Nanobody design against a DUF3892 domain protein

At the heart of this site sits a glutamine, on a strand of the target, with the nanobody's CDR3 loop gathered around it. The target is a DUF3892 domain-containing protein from Chloroflexota. Every structure and binding effect we discuss is computed, not measured.

Here is the target: MAKKFDGVIEAVRYKNGQITIVRAFERRGATFSDRVLLDRKEFLERLKKGQRYVIGKRTELLASTFEVQEKSVQVLEQNGGEIISTRPDADHDELEQAPVF

And here is the starting nanobody: QVQLQESGGGLVQAGGSLRLSCAASGRTSSIRVMGWFRQAPGKEREFVATVTLSSGRTVYADFVKGRFTLSRDNAKNMVYLQMNSLKPEDTAVYYCGASRFYNLYDGAADVQYWGQGTQVTVSS

Predicted complex (target, then binder):
């Protein structure tokens, strides 16, 4: 893990095969937020601004400690639509190791 | 499907220069970033440089230290790596890589398409 992340996705909600909500912790200066819910539009905006999100879980609130996957979440464009994934060969939304809520 | 073809490798004396080219063909409209990686014998493939095709923004590995310049020609679906002040430790197979991602945050793991590689050998 050589790169700093801006957010950690702890869980994801799908509807009709698309991510509609993510539950995340977001960087606030030197610490991270409590849980926030981001809808698809909000999450896409963060990713397109170059904010780096990884999948993981928070292990200690006061230390802002996380257990994270080594793969970053990004946006792909396909036929006028957008796909959210950690895999560059994805053909649909999927954050493979994130629990569904 | 995207195909990448490198060219321009070869043998050069230390201090010399080479210009590598990478041509993309096929369904290139989905490609957002292209770049160069290299692999020396017995080592893992390492990042050299990337360019975001829409903006022309480049990122270089620290070891480049201004010696290499990456450029693009979107009309021809080409990227070029101008390598100057070459050192023997630059000896490697250089691979062109491309991705539908906007960034290669995770290095080689974010690359979707690879070229076959072109050998660069720098003699002392």
């Amino acid at each position: 893990m050589a790169k700093k992340f801006d957010g950690v996705i702890e869980a994801v909600r799908y509807k009709n095969g698309q991510i509609t909500i993510v539950r995340a912790f977001e960087r606030r200066g030197a610490t991270f937020s409590d849980r926030v819910l981001l809808d698809r539009k909000e999450f896409l905006e963060r990713l397109k601004k170059g904010q780096r999100y990884v999948i993981g879980k928070r292990t200690e609130l006061l230390a802002s400690t996380f257990e994270v996957q080594e793969k970053s979440v990004q946006v792909l464009e396909q036929n006028g639509g957008e796909i959210i994934s950690t895999r560059p060969d994805a053909d649909h939304d999927e954050l493979e190791q994130a629990p569904v809520f | 499907q995207v195909q990448l073809q490198e060219s321009g490798g070869g043998l050069v004396q230390a201090g010399g220069s080479l210009r590598l080219s990478c041509a993309a063909s096929g369904r290139t409209s989905s490609i957002r970033v292209m770049g160069w990686f290299r692999q020396a014998p017995g080592k893992e493939r390492e990042f050299v440089a990337t360019v975001t095709l829409s903006s022309g923004r480049t990122v270089y590995a620290d070891f480049v230290k201004g010696r290499f310049t990456l450029s693009r020609d979107n009309a021809k679906n080409m990227v070029y790596l101008q390598m100057n002040s070459l050192k023997p430790e630059d000896t490697a197979v250089y691979y062109c890589g491309a991705s539908r991602f906007y960034n290669l945050y995770d290095g080689a793991a974010d690359v979707q398409y690879w070229g076959q590689g072109t050998q660069v050998t720098v003699s002392s």

Numbering runs sequentially along each chain, without an antibody scheme. Our glutamine is target Q74, with S72, L76 and E77 nearby in sequence. Each mutant is built on the current lead and compared with it, beginning with the starting design.

Mutant 1. We try S99R in CDR3, where the serine just grazes target P88. Bottom line on S99R: much poorer predicted binding. The model cannot place this binder reliably, so we have no new contacts to read. Perhaps the position has room only for a small side chain.

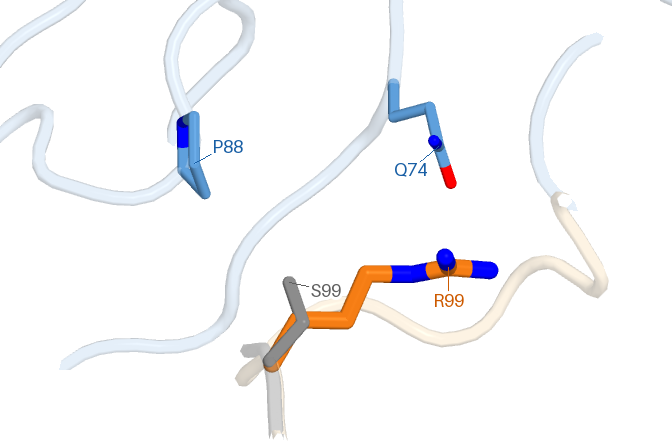
S99R laid onto the earlier pose near target Q74 and P88, with the old side chain gray, the new one orange and target residues blue. Only one of the repeated predictions is pictured each time, with dashes for its possible hydrogen bonds; some don't hold up in repeat predictions, and the text doesn't count them.

Mutant 2. Q112H changes a CDR3 glutamine that rests against target P88 and D89. In this model, Q112H appears to leave the binder worse at binding the target. No dependable pose emerges. A rigid ring may follow this target loop less easily than a flexible glutamine.

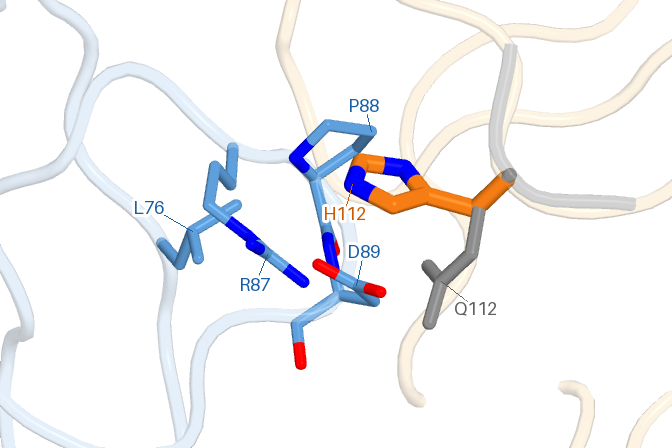
Q112H laid onto the earlier pose beside target L76, P88 and D89.

Mutant 3. F101Y/Y105R changes two CDR3 aromatics. F101 lies against target Q74, L76, T86, R87 and P88, while Y105 hydrogen-bonds to the target's G50 backbone and leans on R52, S72 and Q74. Introducing the pair is predicted to lower binding sharply. The pose becomes uncertain. A hydroxyl beside greasy L76 could be costly, as could a positive charge beside R52, but this mutant cannot separate them.

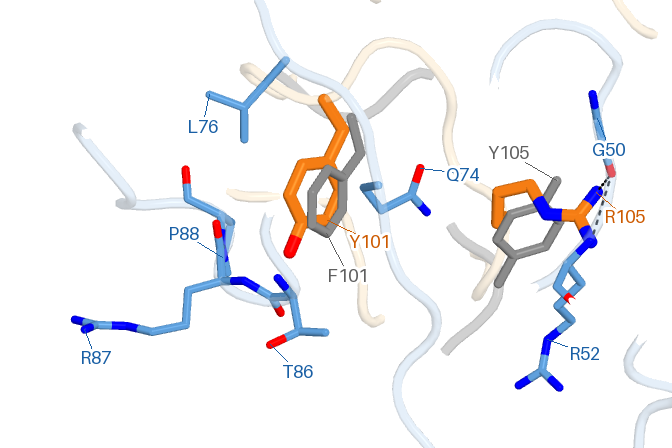
F101Y/Y105R with target G50, R52, Q74, L76 and P88.

Mutant 4. D106H replaces a CDR3 aspartate that forms a salt bridge with target R52, touches K71 and S72, and hydrogen-bonds to both the backbone and side chain of S72. With D106H in place, the binder is predicted to underperform the current lead badly. It finds no trustworthy position. Histidine lacks the compact carboxylate that seems to suit this serine and its basic neighbors.

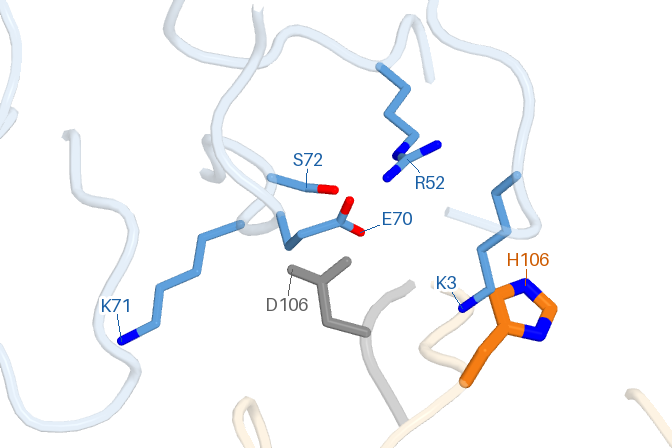
D106H laid onto the earlier pose near target R52, K71 and S72.

Mutant 5. F101Y/N103H alters the phenylalanine lying across target L76 and P88, plus a CDR3 asparagine whose backbone hydrogen-bonds to target Q74. Honestly, this mutant looks like a big step backward in the predictions. Again the placement is unreliable. Both swaps add bulk near Q74, and either could be responsible.

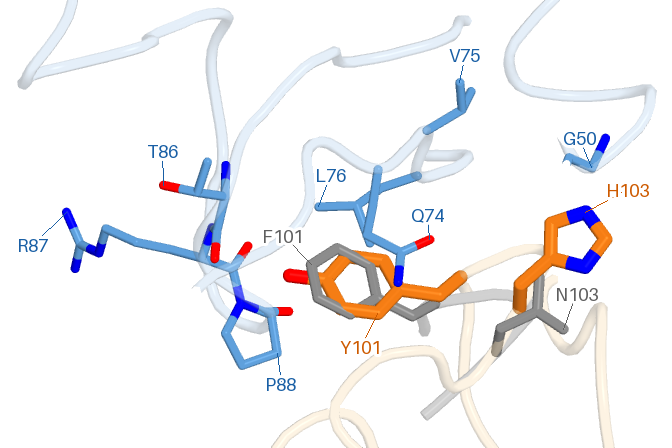
F101Y/N103H with target Q74, V75, L76 and P88.

Mutant 6. Y102W changes the CDR3 tyrosine that hydrogen-bonds to target E77. Under Y102W, predicted binding is worse. There is no settled complex to inspect. Tryptophan is wider and has no hydroxyl, so it probably cannot reach the glutamate in the same way.

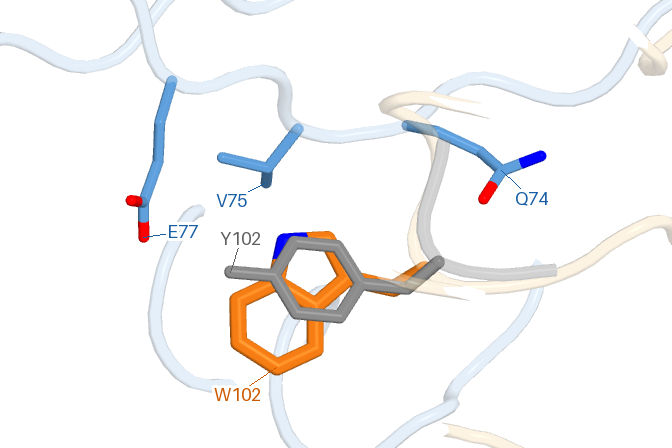
Y102W beside target Q74, V75 and E77.

Mutant 7. N103L changes only the asparagine whose backbone bonds to target Q74. Bottom line on N103L: far poorer computed binding. The model offers no firm pose. Leucine has the same backbone groups, so that bond alone doesn't explain the loss. A small polar side chain may be needed to shape the loop or meet the target's strand.

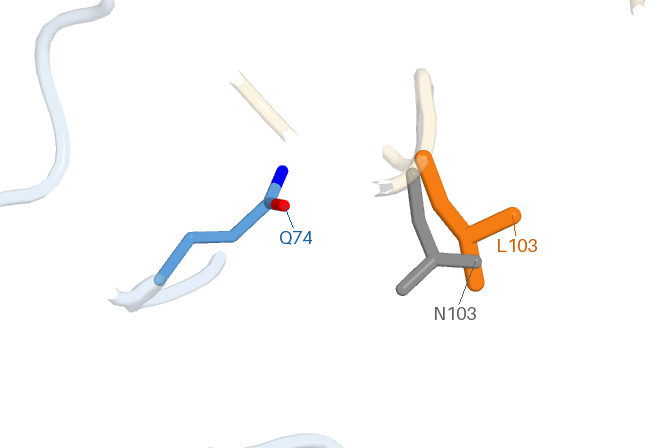
N103L beside target Q74.

Mutant 8. S99Y returns to the serine at the fringe of target P88. In this model, S99Y appears to leave the binder much worse at binding the target. Its position is unresolved. Arginine and tyrosine differ in chemistry but are both large, which points toward crowding.

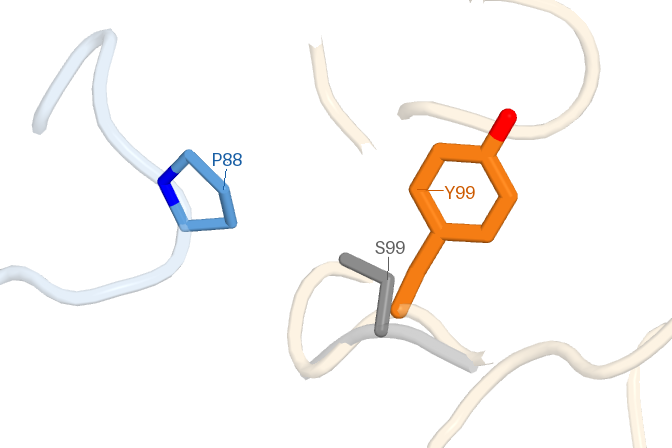
S99Y laid onto the earlier pose near target P88.

Mutant 9. F101Q/D106W replaces the ring against target L76 and P88 and the aspartate that holds target S72 and R52. Introducing these swaps is expected to lower binding steeply. We get no credible pose. A nonpolar contact turns polar and a small acid turns bulky, and we cannot divide the blame.

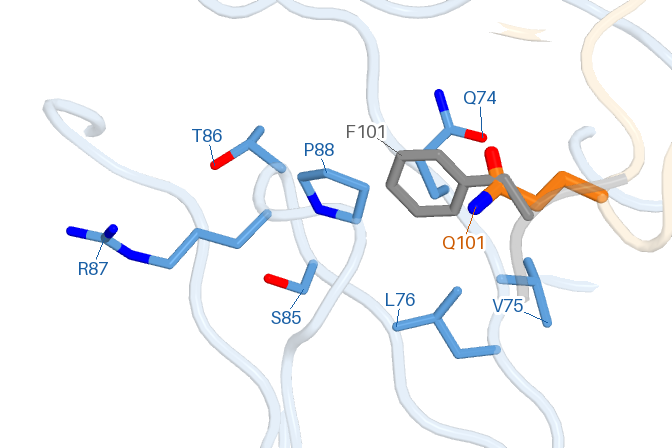
F101Q, from F101Q/D106W, with target Q74, L76, R87 and P88.

Mutant 10. Y105R, by itself, replaces the tyrosine that bonds to the target's G50 backbone and lies along R52. With Y105R in place, the binder is predicted to underperform the current lead. The pose is uncertain, plausibly because arginine gives up the ring and brings like charge toward R52. The drop is smaller than with F101Y/Y105R, suggesting that F101Y adds its own cost there.

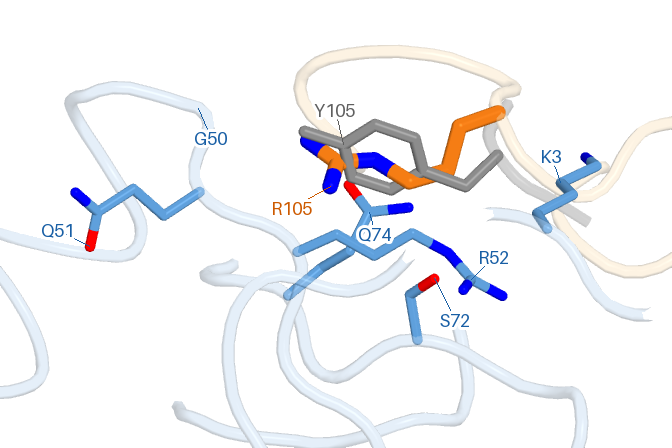
Y105R with target G50, R52, S72 and Q74.

Mutant 11. S30R takes us to CDR1, to a serine with no lasting target contact. Honestly, the S30R mutant looks like a major improvement in the model, and it becomes the current lead. The arginine only brushes target E77. Elsewhere, binder T52 gains contact with target K49, while binder R100 leaves target L76 and the backbone of binder N103 loses its bond to Q74. Attraction to E77 may help settle the binder, though so light a touch doesn't fully explain the gain.

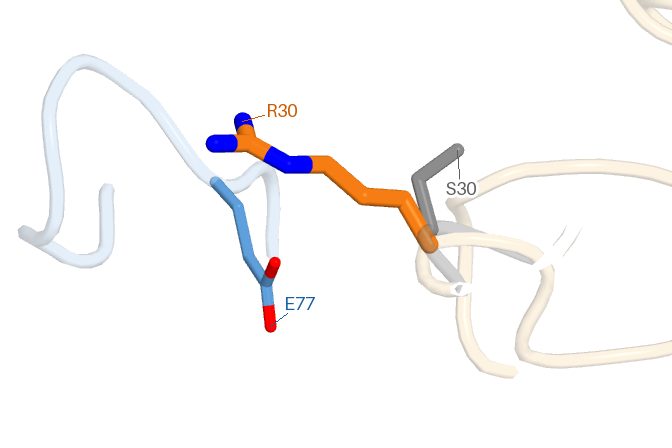
S30R near target E77, with the old binder laid onto the new pose.

Mutant 12. T52Y, on the S30R background, changes a CDR2 threonine nestled against target K49 and G50. Under T52Y, predicted binding is much worse. The pose shifts, and the tyrosine makes no persistent contact. Binder S54 and S55 lose their hydrogen bonds to the backbone of target K48 and K49, although binder R100 picks up target L76, Q78 and P88. The large ring probably pries CDR2 away from the end of the target's helix.

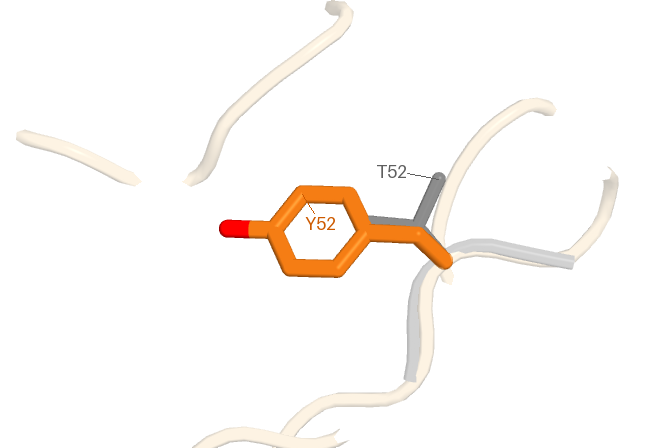
T52Y, with the old binder laid onto the new pose and no target residue close enough to draw.

Mutant 13. S54N/F101L changes a CDR2 serine bonded to the target's K48 backbone, and the phenylalanine now touching target Q74, L76 and P88. Bottom line on S54N/F101L: improved predicted binding, so both swaps join S30R in the current lead. N54 keeps the hydrogen bond, and L101 keeps the same neighbors. The contacts therefore don't explain the gain, and neither swap can claim it alone. We do learn that position 101 need not be aromatic.

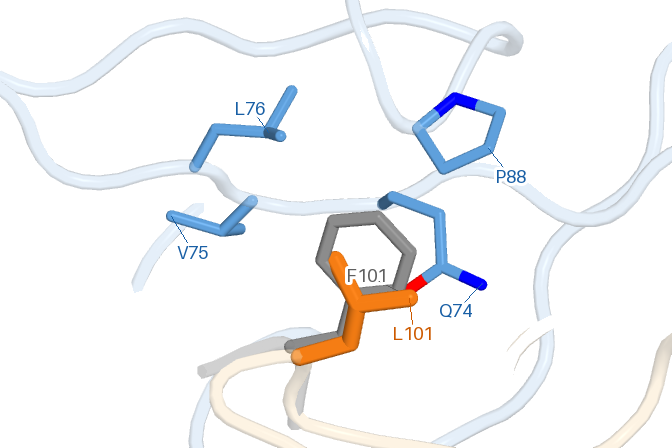
F101L, from S54N/F101L, with target Q74, V75, L76 and P88.

Mutant 14. D106E lengthens the aspartate, which in the current lead touches target K71 and bonds to the backbone and side chain of S72. In this model, D106E appears to leave the binder worse at binding the target. Glutamate keeps only the bond to the S72 backbone. Binder L101 also loses target L76, and binder Y105 no longer rests against G50. Since the charge is unchanged, reach seems to matter: an extra methylene may nudge CDR3 out of place.

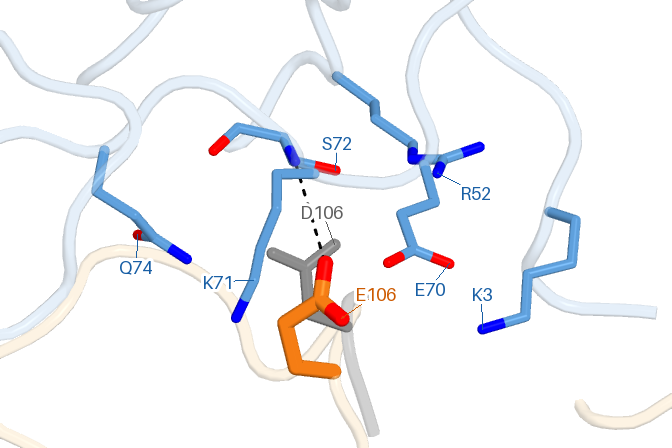
D106E with target R52, K71, S72 and Q74.

Mutant 15. R100K changes a CDR3 arginine that has no consistent target contact in the current lead. Introducing R100K is predicted to raise binding, and we carry it forward. The lysine just skims target V75. Binder D110 gains contact with target P88, while binder Y105 eases off G50 but keeps its hydrogen bond. A slimmer side chain may let the loop settle, though these contacts give no clear explanation.

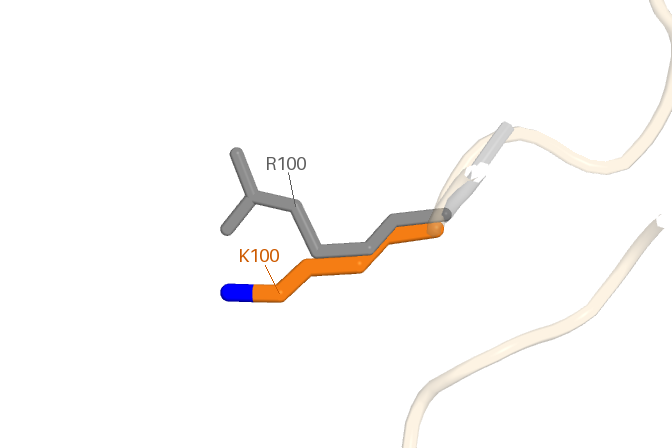
R100K, with no target residue close enough to draw.

Mutant 16. T52F/Y105G replaces the threonine against target K49 and G50, and the tyrosine that bonds to the G50 backbone and leans on target R52. With both in place, the binder is predicted to fall far short of the current lead, which we keep. No reliable pose remains. Both positions have already responded poorly to single swaps, so added bulk at 52 and the missing ring at 105 are each plausible causes.

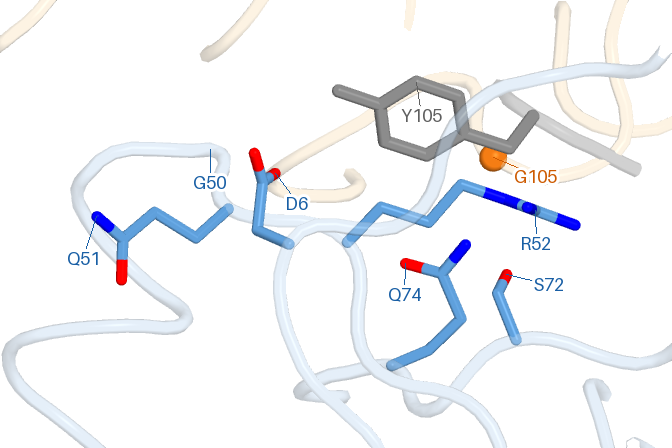
Y105G, from T52F/Y105G, with target G50, R52, S72 and Q74.

The best design overall is S30R/S54N/R100K/F101L, predicted to bind far better than the start, with a confidently modelled interface.

Here is its sequence: QVQLQESGGGLVQAGGSLRLSCAASGRTSRIRVMGWFRQAPGKEREFVATVTLNSGRTVYADFVKGRFTLSRDNAKNMVYLQMNSLKPEDTAVYYCGASKLYNLYDGAADVQYWGQGTQVTVSS

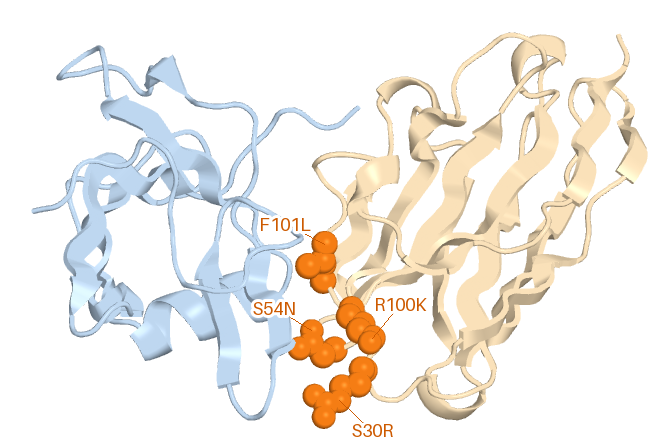
The whole final complex, with the target pale blue, the binder pale orange and side chains that differ from the start as orange spheres.

So what does this target want? Along its strand and the adjoining loop, the predictions favor well-fitted polar groups from CDR3. In the final model, binder N103 and D110 hydrogen-bond to target Q74, N103 also reaches the V73 backbone, and a short aspartate at 106 holds S72. Target L76 and P88 suit a nonpolar residue at binder 101, either leucine or phenylalanine.

At target E77, the predictions favor positive charge and a hydrogen-bond donor: salt bridges from binder R30 and R32, and a bond from Y102. Around target K48 to G50, they favor a compact threonine at binder 52, with N54, S55, R57 and Y105 bonding to the target's backbone. Binder R57 also pairs with target D6, though we never vary it.

On the binder, the predictions prefer lysine to arginine at 100 and glutamine to histidine at 112. They warn against bulk at 52 and 99, tryptophan at 102, leucine at 103, arginine at 105, and anything longer or bulkier than aspartate at 106.